A binder for this site on serine acetyltransferase faced a chemically mixed surface. Short strands and loops placed valine, isoleucine and proline side chains beside charged groups and exposed backbone, so covering any patch meant weighing new contacts against the cost of displacing water.

Target sequence: MINSIEKLHSYKTEDLKRYGNHKPTFKDLILHNESWYIYQYIKHLRYVEYYRNTKKSKILFLYHFFKYKRLGFKLKITIYPNTVGPGFRIYHVGDFIHVKPTCRIGRNCTILPGVVFGNKYEQADNAPVVVGDNCYLGLGAKIFGSVKIGNNVTIGANSVVTKDIPDNAIVGGIPAKIIRFKGNANKERE

Starting nanobody: QVQLVETGGGLVQTGGSLRLSCKASGRTFRITYMGWFRQAPGKERDFVAKIERVQDSETYADSVKGRFTISRDNASNMVYLLMNNLKPEDTAVYYCAASTRLRLDNLGEEDFDYWGQGTQVTVSS

A model of the two together, with the target as the first chain:
């Protein structure tokens, strides 16, 4: 939660690291490179979080909120404030991304287009999804809460996750199954 | 299935500092929040501070803002409470607590499922 200027700067610094500490430039804007638009979206999201949580300025909140909403509509990205940790990276646009308000996603996570967080059951209005640090959510993955996903998890393209995933797992399929574990061969940790 | 053990309590003079530690063990995978509560003699247990395990979100009671700092080490399943500028009013038994609920909107005392035994903090004048 970005509730101080120090945290705002820390989140922005960690986000920028995902671009090799190299902001998208005026050249990227002229060429309509997706990296410029994605960077702007996340940047405005961070300011929306800051001004919403601190209540320091309604005018600056509304400014960043409208920018964030316009970019979100253009890019087909909906990420609610206070859901994604620092160092968050989206690679590419072209399919929608939806991160619902009951998501909590750790640091240094990567999401590809088509990733959606949803409900497992028709009547479940609030199906939390908690994702650890350093996770990679592959193209078109669907995560249906309530589930806990550990640290350093890779979710394969077009996978459907309906159950908890332990740390360091690589999963894939419909429904998603553990394919293997990173680093220590095919062991489940816990 | 989660056990919490507090350490670091003791006697300290007014204006002094103390650091409490809490280690979680057992089935810690679904822990989403850890926090500190305190109970002075003859009083109800009061909220002190809580921290999200995933997103470094800290919340403090108004009475301790600016004096107390909560922190965590997820690798070791530890949570800490650094208490600075201690006052006699801070004298209490301090309890570590943990929640395994995935939904954390308006998390109150009743949402913490696991509790430690408590550690005494006494602040003398």
């Amino acid at each position: 939660m970005i509730n101080s200027i120090e945290k705002l700067h820390s989140y922005k610094t960690e986000d920028l690291k995902r671009y090799g500490n190299h902001k998208p430039t005026f050249k990227d804007l002229i060429l309509h490179n997706e990296s410029w638009y994605i960077y702007q979206y996340i940047k405005h999201l961070r300011y929306v979080e800051y001004y919403r949580n601190t209540k320091k300025s309604k005018i600056l909140f509304l400014y960043h909120f409208f920018k964030y909403k316009r970019l979100g509509f253009k890019l087909k990205i909906t990420i609610y404030p206070n859901t994604v940790g620092p160092g968050f990276r989206i690679y590419h646009v072209g399919d929608f991304i939806h991160v619902k308000p009951t998501c909590r996603i750790g640091r240094n996570c990567t999401i590809l287009p088509g990733v959606v967080f949803g409900n497992k059951y028709e009547q479940a209005d609030n199906a939390p999804v908690v994702v650890g640090d350093n996770c990679y959510l592959g193209l078109g993955a669907k995560i249906f809460g309530s589930v806990k996903i550990g640290n350093n998890v890779t979710i394969g393209a077009n996978s459907v996750v309906t159950k908890d995933i332990p740390d360091n797992a690589i999963v894939g399929g419909i429904p998603a199954k553990i394919i293997r574990f990173k680093g220590n061969a095919n062991k489940e940790r816990e | 299935q989660v056990q919490l053990v507090e350490t670091g309590g003791g006697l300290v003079q007014t204006g002094g500092s103390l650091r409490l530690s809490c280690k979680a063990s057992g089935r810690t995978f679904r822990i989403t929040y850890m926090g500190w509560f305190r109970q002075a003699p003859g009083k109800e247990r009061d909220f002190v501070a809580k921290i999200e395990r995933v997103q470094d979100s800290e919340t403090y009671a108004d009475s301790v803002k600016g004096r107390f700092t909560i922190s965590r080490d997820n690798a070791s399943n530890m949570v800490y409470l650094l208490m600075n500028n201690l006052k006699p009013e801070d004298t209490a038994v301090y309890y570590c607590a943990a929640s395994t609920r995935l939904r954390l909107d308006n998390l109150g005392e009743e949402d913490f499922d696991y509790w430690g035994q408590g550690t005494q903090v006494t602040v003398s004048s």

All structures and changes in binding described here were computed, not measured. Residues are numbered sequentially along each chain, not by an antibody scheme. Every swap was made in the binder, and each design was built on and compared with the current lead, initially the starting nanobody.

The first swap, F29L, altered a CDR1 phenylalanine that lay against target K148, G150, D164 and P166. Predicted binding was much weaker, and no reliable complex emerged. Leucine is also hydrophobic, so the ring's size or flat shape probably mattered.

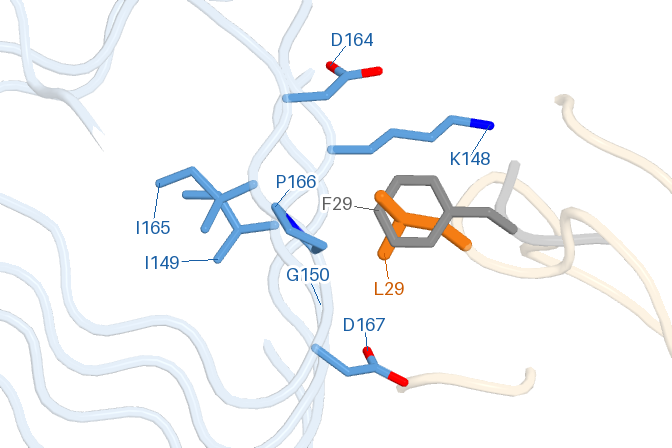
F29L near target K148, G150, D164 and P166, with the old side chain gray, the new one orange and target residues blue. Dashes in these pictures mark polar contacts in a single prediction; the discussion ignores those that don't recur across predictions.

In CDR3, R103M replaced an arginine that only grazed target P128. The design came out behind in the prediction and could not be placed with confidence. So marginal a contact did not explain the loss.

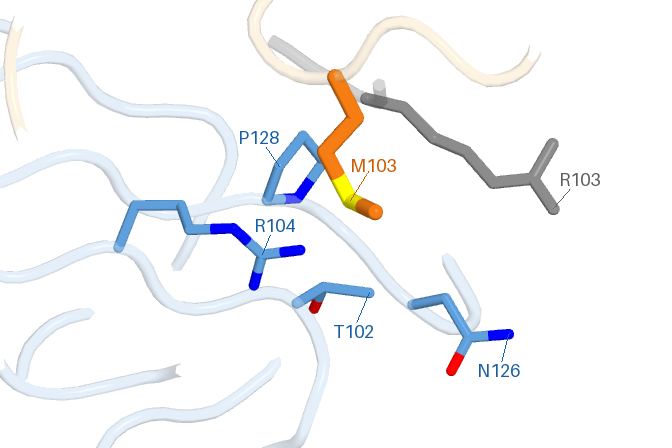
R103M with target T102, R104, N126 and P128.

The next design combined F29Y, R30N, S57A and L102E. Beside the F29 ring, binder R30 had formed a salt bridge with target D164. S57 had brushed target M1 and K7, and L102 had covered target P128, V130, S146 and V147. The combination was inferior by the score, with an uncertain pose. Losing the salt bridge or bringing a charge to a largely nonpolar patch may have contributed.

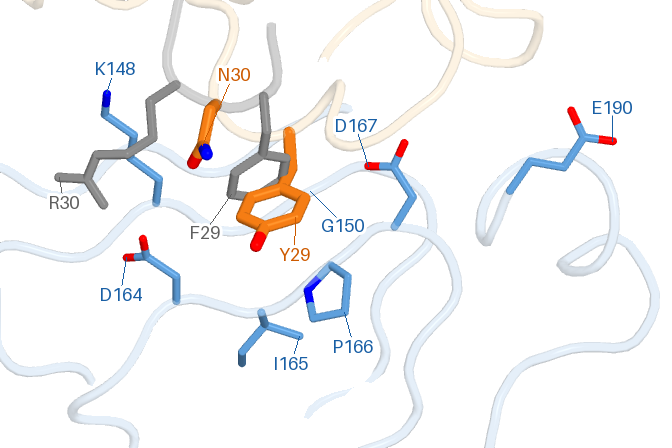
F29Y and R30N near target K148, D164 and P166.

Q55L changed a CDR2 glutamine that hydrogen-bonded to the backbone of target T83 and I105. Predicted binding was stronger, and this became the current lead. Leucine rested against target T83, V84 and R104, suggesting that nonpolar packing repaid the lost bonds. Elsewhere, the backbones of binder R30 and T100 gained hydrogen bonds to target K148, although R30 also came near that lysine's like charge and L102 lost touch with target V147.

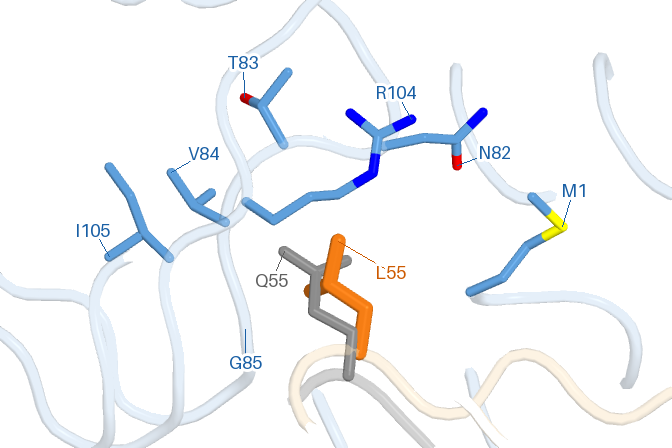
Q55L among target T83, V84, R104 and I105.

Next door, V54E replaced a valine that sat on target R104 and V130. The swap was expected to hurt badly, and it left no dependable pose. A nearby arginine does not guarantee a salt bridge, and glutamate probably lost too much by shedding water against a nonpolar neighbor.

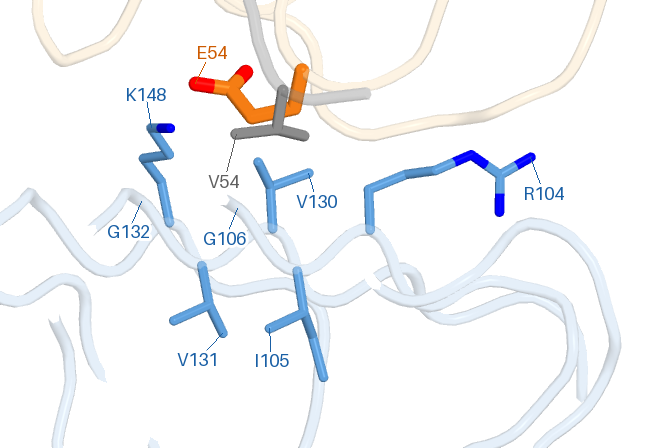
V54E beside target R104, G106 and V130.

F29T returned to the CDR1 ring, which now touched target K148, G150, I165 and P166. This design fell far behind in the prediction, its placement unresolved. Small, branched threonine presumably could not cover the same surface.

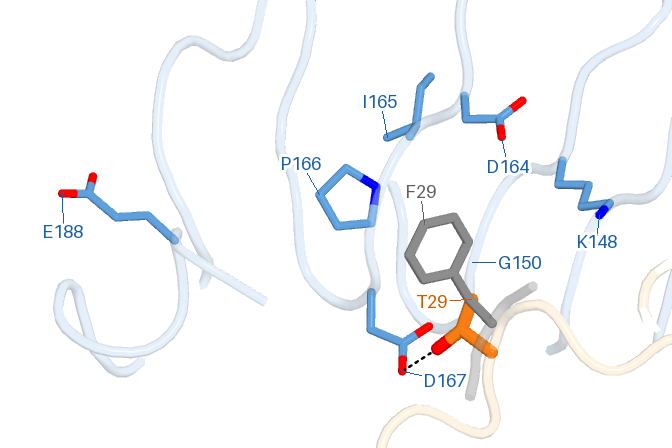
F29T near target K148, G150, I165 and P166.

L55G removed the side chain that met target T83, V84 and R104. Predicted binding weakened. Glycine made a backbone-to-backbone hydrogen bond with target M1, but the packing vanished, as did the bond from binder R30 to target K148. Leucine's bulk appeared to be worth more than the new bond.

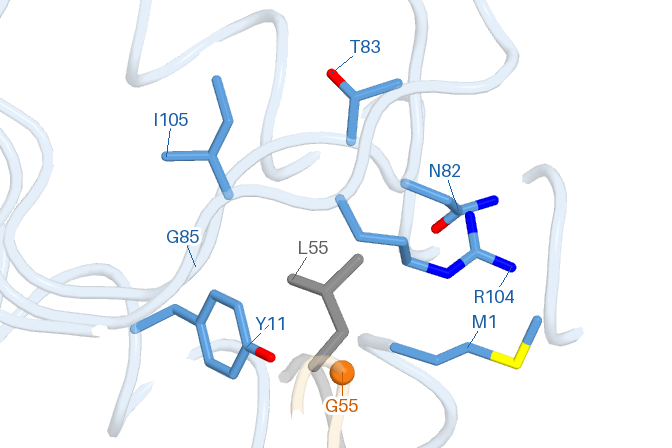
L55G with target M1, T83 and R104.

G26S and L55I came together, changing a CDR1 glycine that skimmed target E190 and the same CDR2 leucine. The pair was inferior by the score. Serine found no lasting contact, while isoleucine touched target M1, V84 and R104 and bonded through its backbone to target M1 and Y11. Binder R72 also gained a salt bridge with target D133. Isoleucine's branching may have fitted less well, since contact with target T83 disappeared, but G26S could also have been responsible.

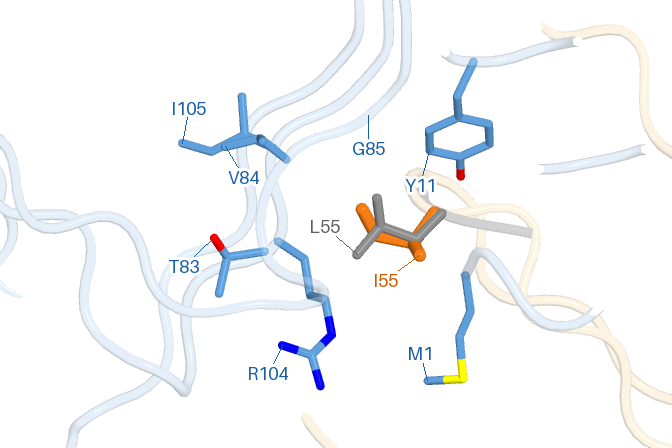
L55I among target M1, Y11, V84 and R104.

L55K put lysine where leucine had met target T83, V84 and R104. Predicted binding was far weaker, with no trustworthy pose. Repulsion from target R104 and the cost of burying a charge were both plausible causes.

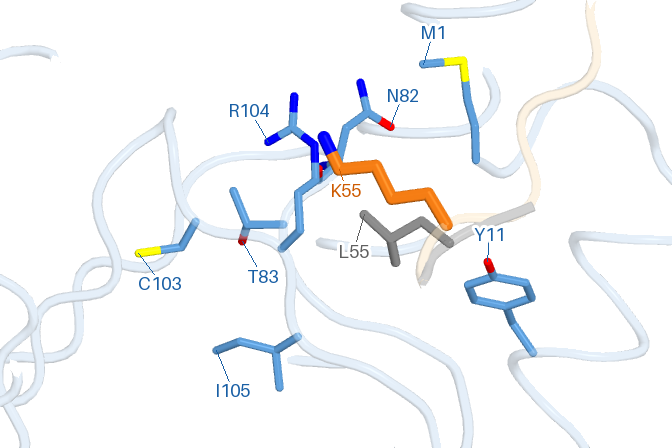
L55K, overlaid on the earlier design's pose, near target T83 and R104.

In CDR3, L102F enlarged a leucine that lay on target P128, V130 and K148. It came out ahead in the prediction and joined Q55L in the current lead. Phenylalanine kept those contacts and also reached target S146 and V147, so its broad ring probably covered the patch more completely.

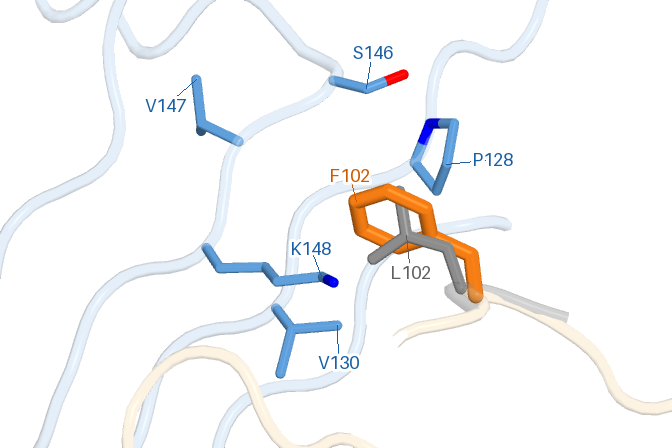
L102F against target P128, V130, S146, V147 and K148.

F29Q and F102I exchanged that new ring and the CDR1 ring, then resting on target I165 and P166. The design was far inferior by the score and had no well-defined complex. Lost aromatic packing was a likely cause, though the two swaps could not be separated.

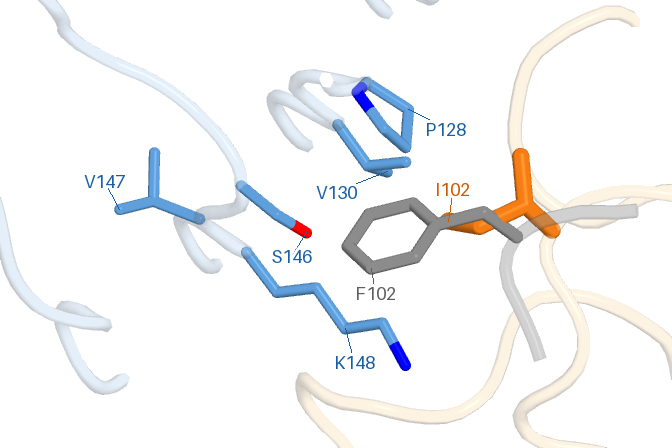
F102I beside target P128, V130 and K148.

Another pair, F29L and V54D, altered the ring on target I165 and P166 and the valine on target R104, G106 and V130. Predicted binding was again much weaker, and the pose was uncertain. Both swaps were suspect, since F29L and an acidic residue at binder position 54 had each fared poorly alone.

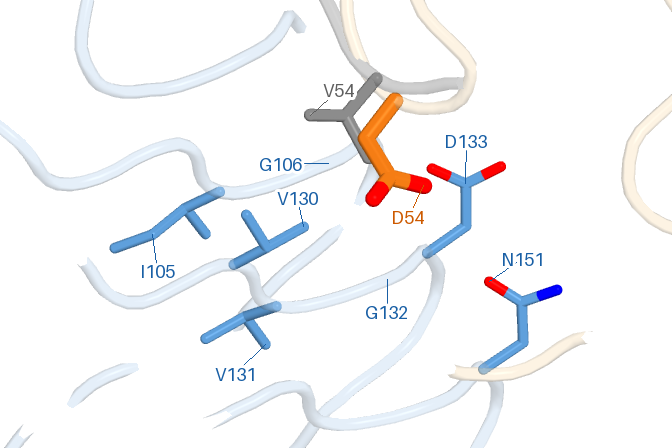
V54D, overlaid on the earlier design's pose, near target G106, V130 and D133.

F29Y, S57D, T100L and R103E were then made together. Binder F29 had touched target I165 and P166, the T100 backbone had bonded to target K148, and S57 and R103 had no steady partners. The design was superior by the score, and all four swaps entered the current lead. Tyrosine preserved the ring contacts, L100 kept the backbone bond, D57 grazed target M1, and E103 had no stable contact. Such similar contacts did not explain the gain, but they suggested that tyrosine could stand in for phenylalanine here.

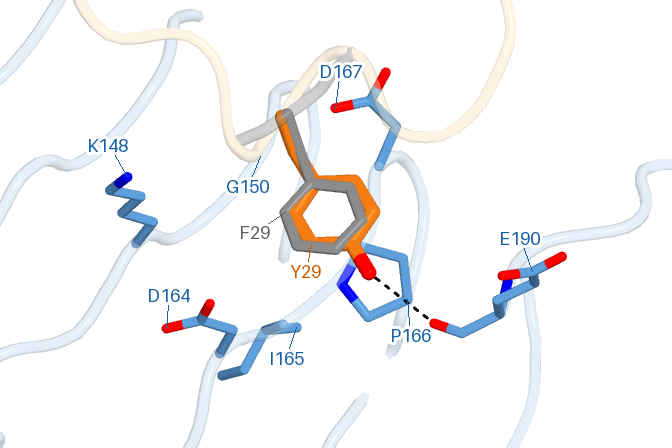
F29Y beside target D164, I165 and P166.

T28F and F102N changed a CDR1 threonine that brushed target D167 and the ring covering target P128, V130, S146 and K148. Together they were expected to hurt greatly. F28 found no steady partner and N102 touched only target P128, although binder R30 regained its salt bridge with target D164. The shrunken CDR3 contact seemed the likelier cause.

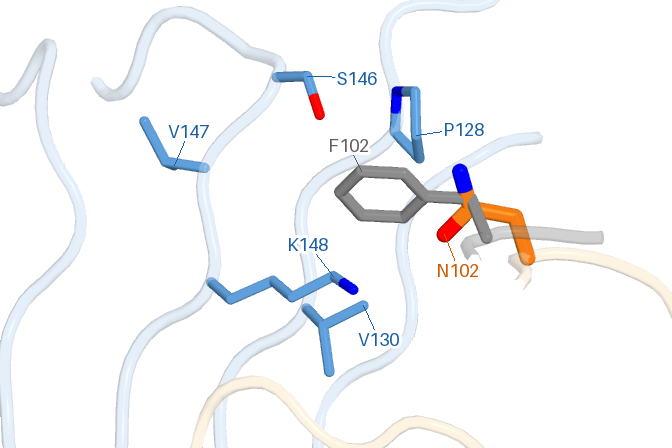
F102N with target P128, V130, S146 and K148.

Y29Q and R30G replaced the tyrosine on target I165 and P166 and the arginine whose backbone bonded to target K148. The design came out far behind in the prediction, without a credible pose. Ring loss fitted the earlier pattern, and glycine may also have loosened CDR1.

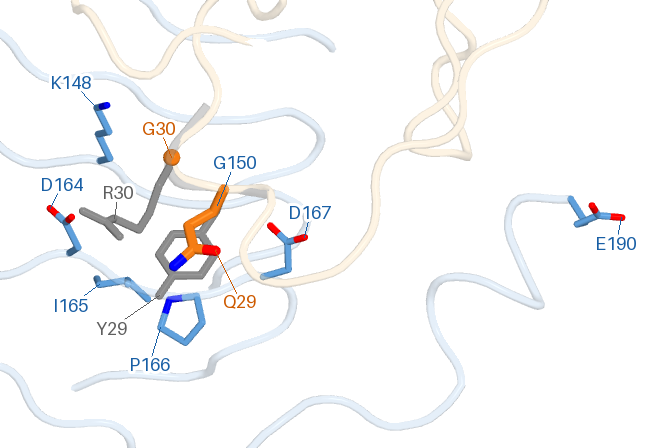
Y29Q and R30G near target K148, I165 and P166.

R30D, L55S, L100Y and F102Y spanned all three binding loops. The binder's R30 and L100 backbones had bonded to target K148, L55 had met target M1, T83 and R104, and F102 had covered the patch around target V130. Predicted binding was much weaker, and no placement was convincing. Lost leucine packing or an acid near target D164 could have contributed, but no single swap could be blamed.

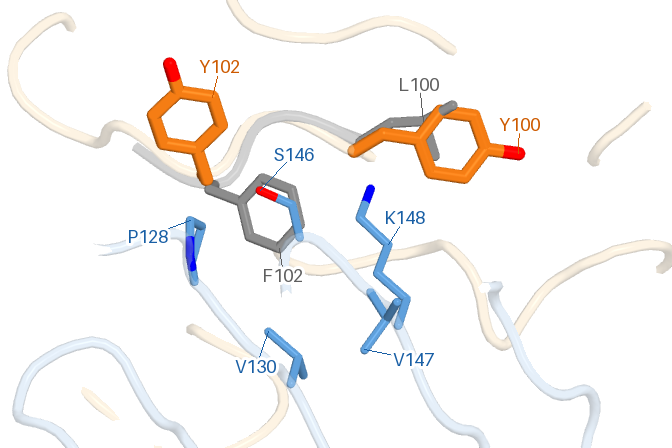
F102Y and L100Y, overlaid on the earlier design's pose, near target P128, V130 and K148.

D57E lengthened a CDR2 aspartate that lightly touched target M1. Predicted binding was essentially unchanged, so the current lead kept aspartate. Glutamate settled against target M1, while binder V54 reached target I105 and binder N74 bonded to target N151. These added contacts apparently brought little net benefit.

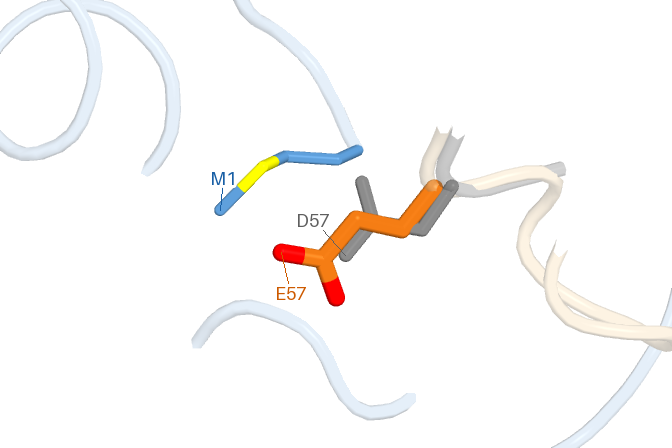
D57E beside target M1.

V54P and E109P replaced the valine on target R104 and V130 and a CDR3 glutamate with no steady target contact. The pair came out ahead in the prediction and became the current lead. P54 kept valine's contacts and added target I105 and G106, and binder N74 bonded to target N151. Binder R53 lost a hydrogen bond to the backbone of target I149, while target R107 lost both a salt bridge with binder D56 and a like-charge encounter with binder R72. Proline may have fitted more snugly or stiffened CDR2, though E109P could have shared the credit.

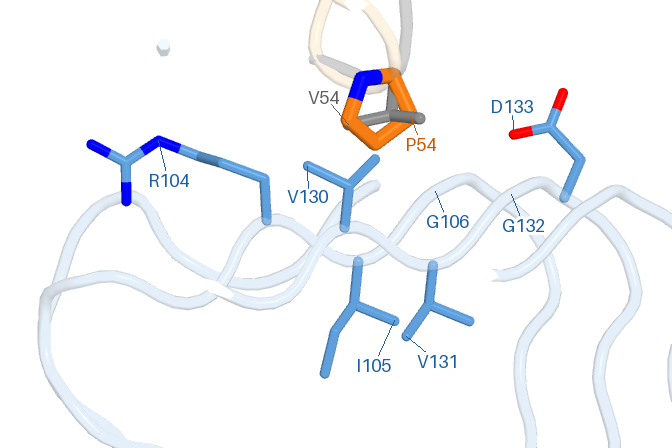
V54P against target R104, I105, G106 and V130.

That design was the best overall, with far stronger predicted binding than the start and a confidently modelled interface. It carried F29Y, V54P, Q55L, S57D, T100L, L102F, R103E and E109P.

Final nanobody: QVQLVETGGGLVQTGGSLRLSCKASGRTYRITYMGWFRQAPGKERDFVAKIERPLDDETYADSVKGRFTISRDNASNMVYLLMNNLKPEDTAVYYCAASLRFELDNLGPEDFDYWGQGTQVTVSS

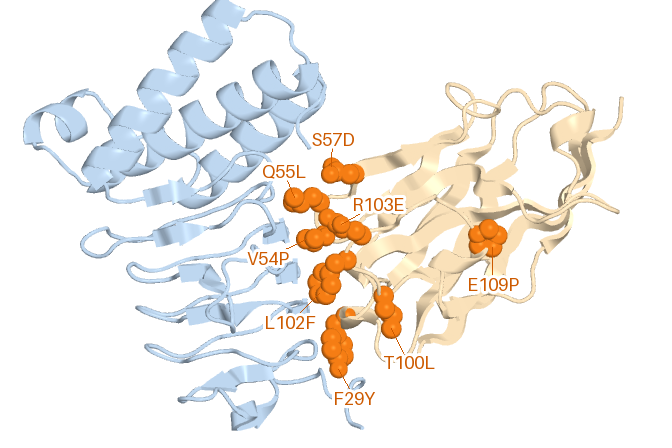
The whole final complex, with the target pale blue, the binder pale orange and side chains that differ from the start as orange spheres.

The predictions favored a binder with a packing anchor in each loop. In CDR1, that meant phenylalanine or tyrosine at position 29, against target I165 and P166. In CDR2, it meant compact, nonpolar proline or valine at 54, by target R104 and V130, and leucine at 55, against target T83 and R104. In CDR3, it meant phenylalanine at 102, across target P128, V130, S146 and K148. Hydrogen bonds accompanied these anchors, from the binder backbone at 30 and 100 to target K148 and from framework N74 to target D133 and N151, while binder position 57 accepted either acid. The predictions disfavored designs that gave up either aromatic ring, put an acid at 54 or placed lysine or glycine at 55. Despite the target's many charged residues, well-fitting uncharged side chains were preferred at all four anchor positions.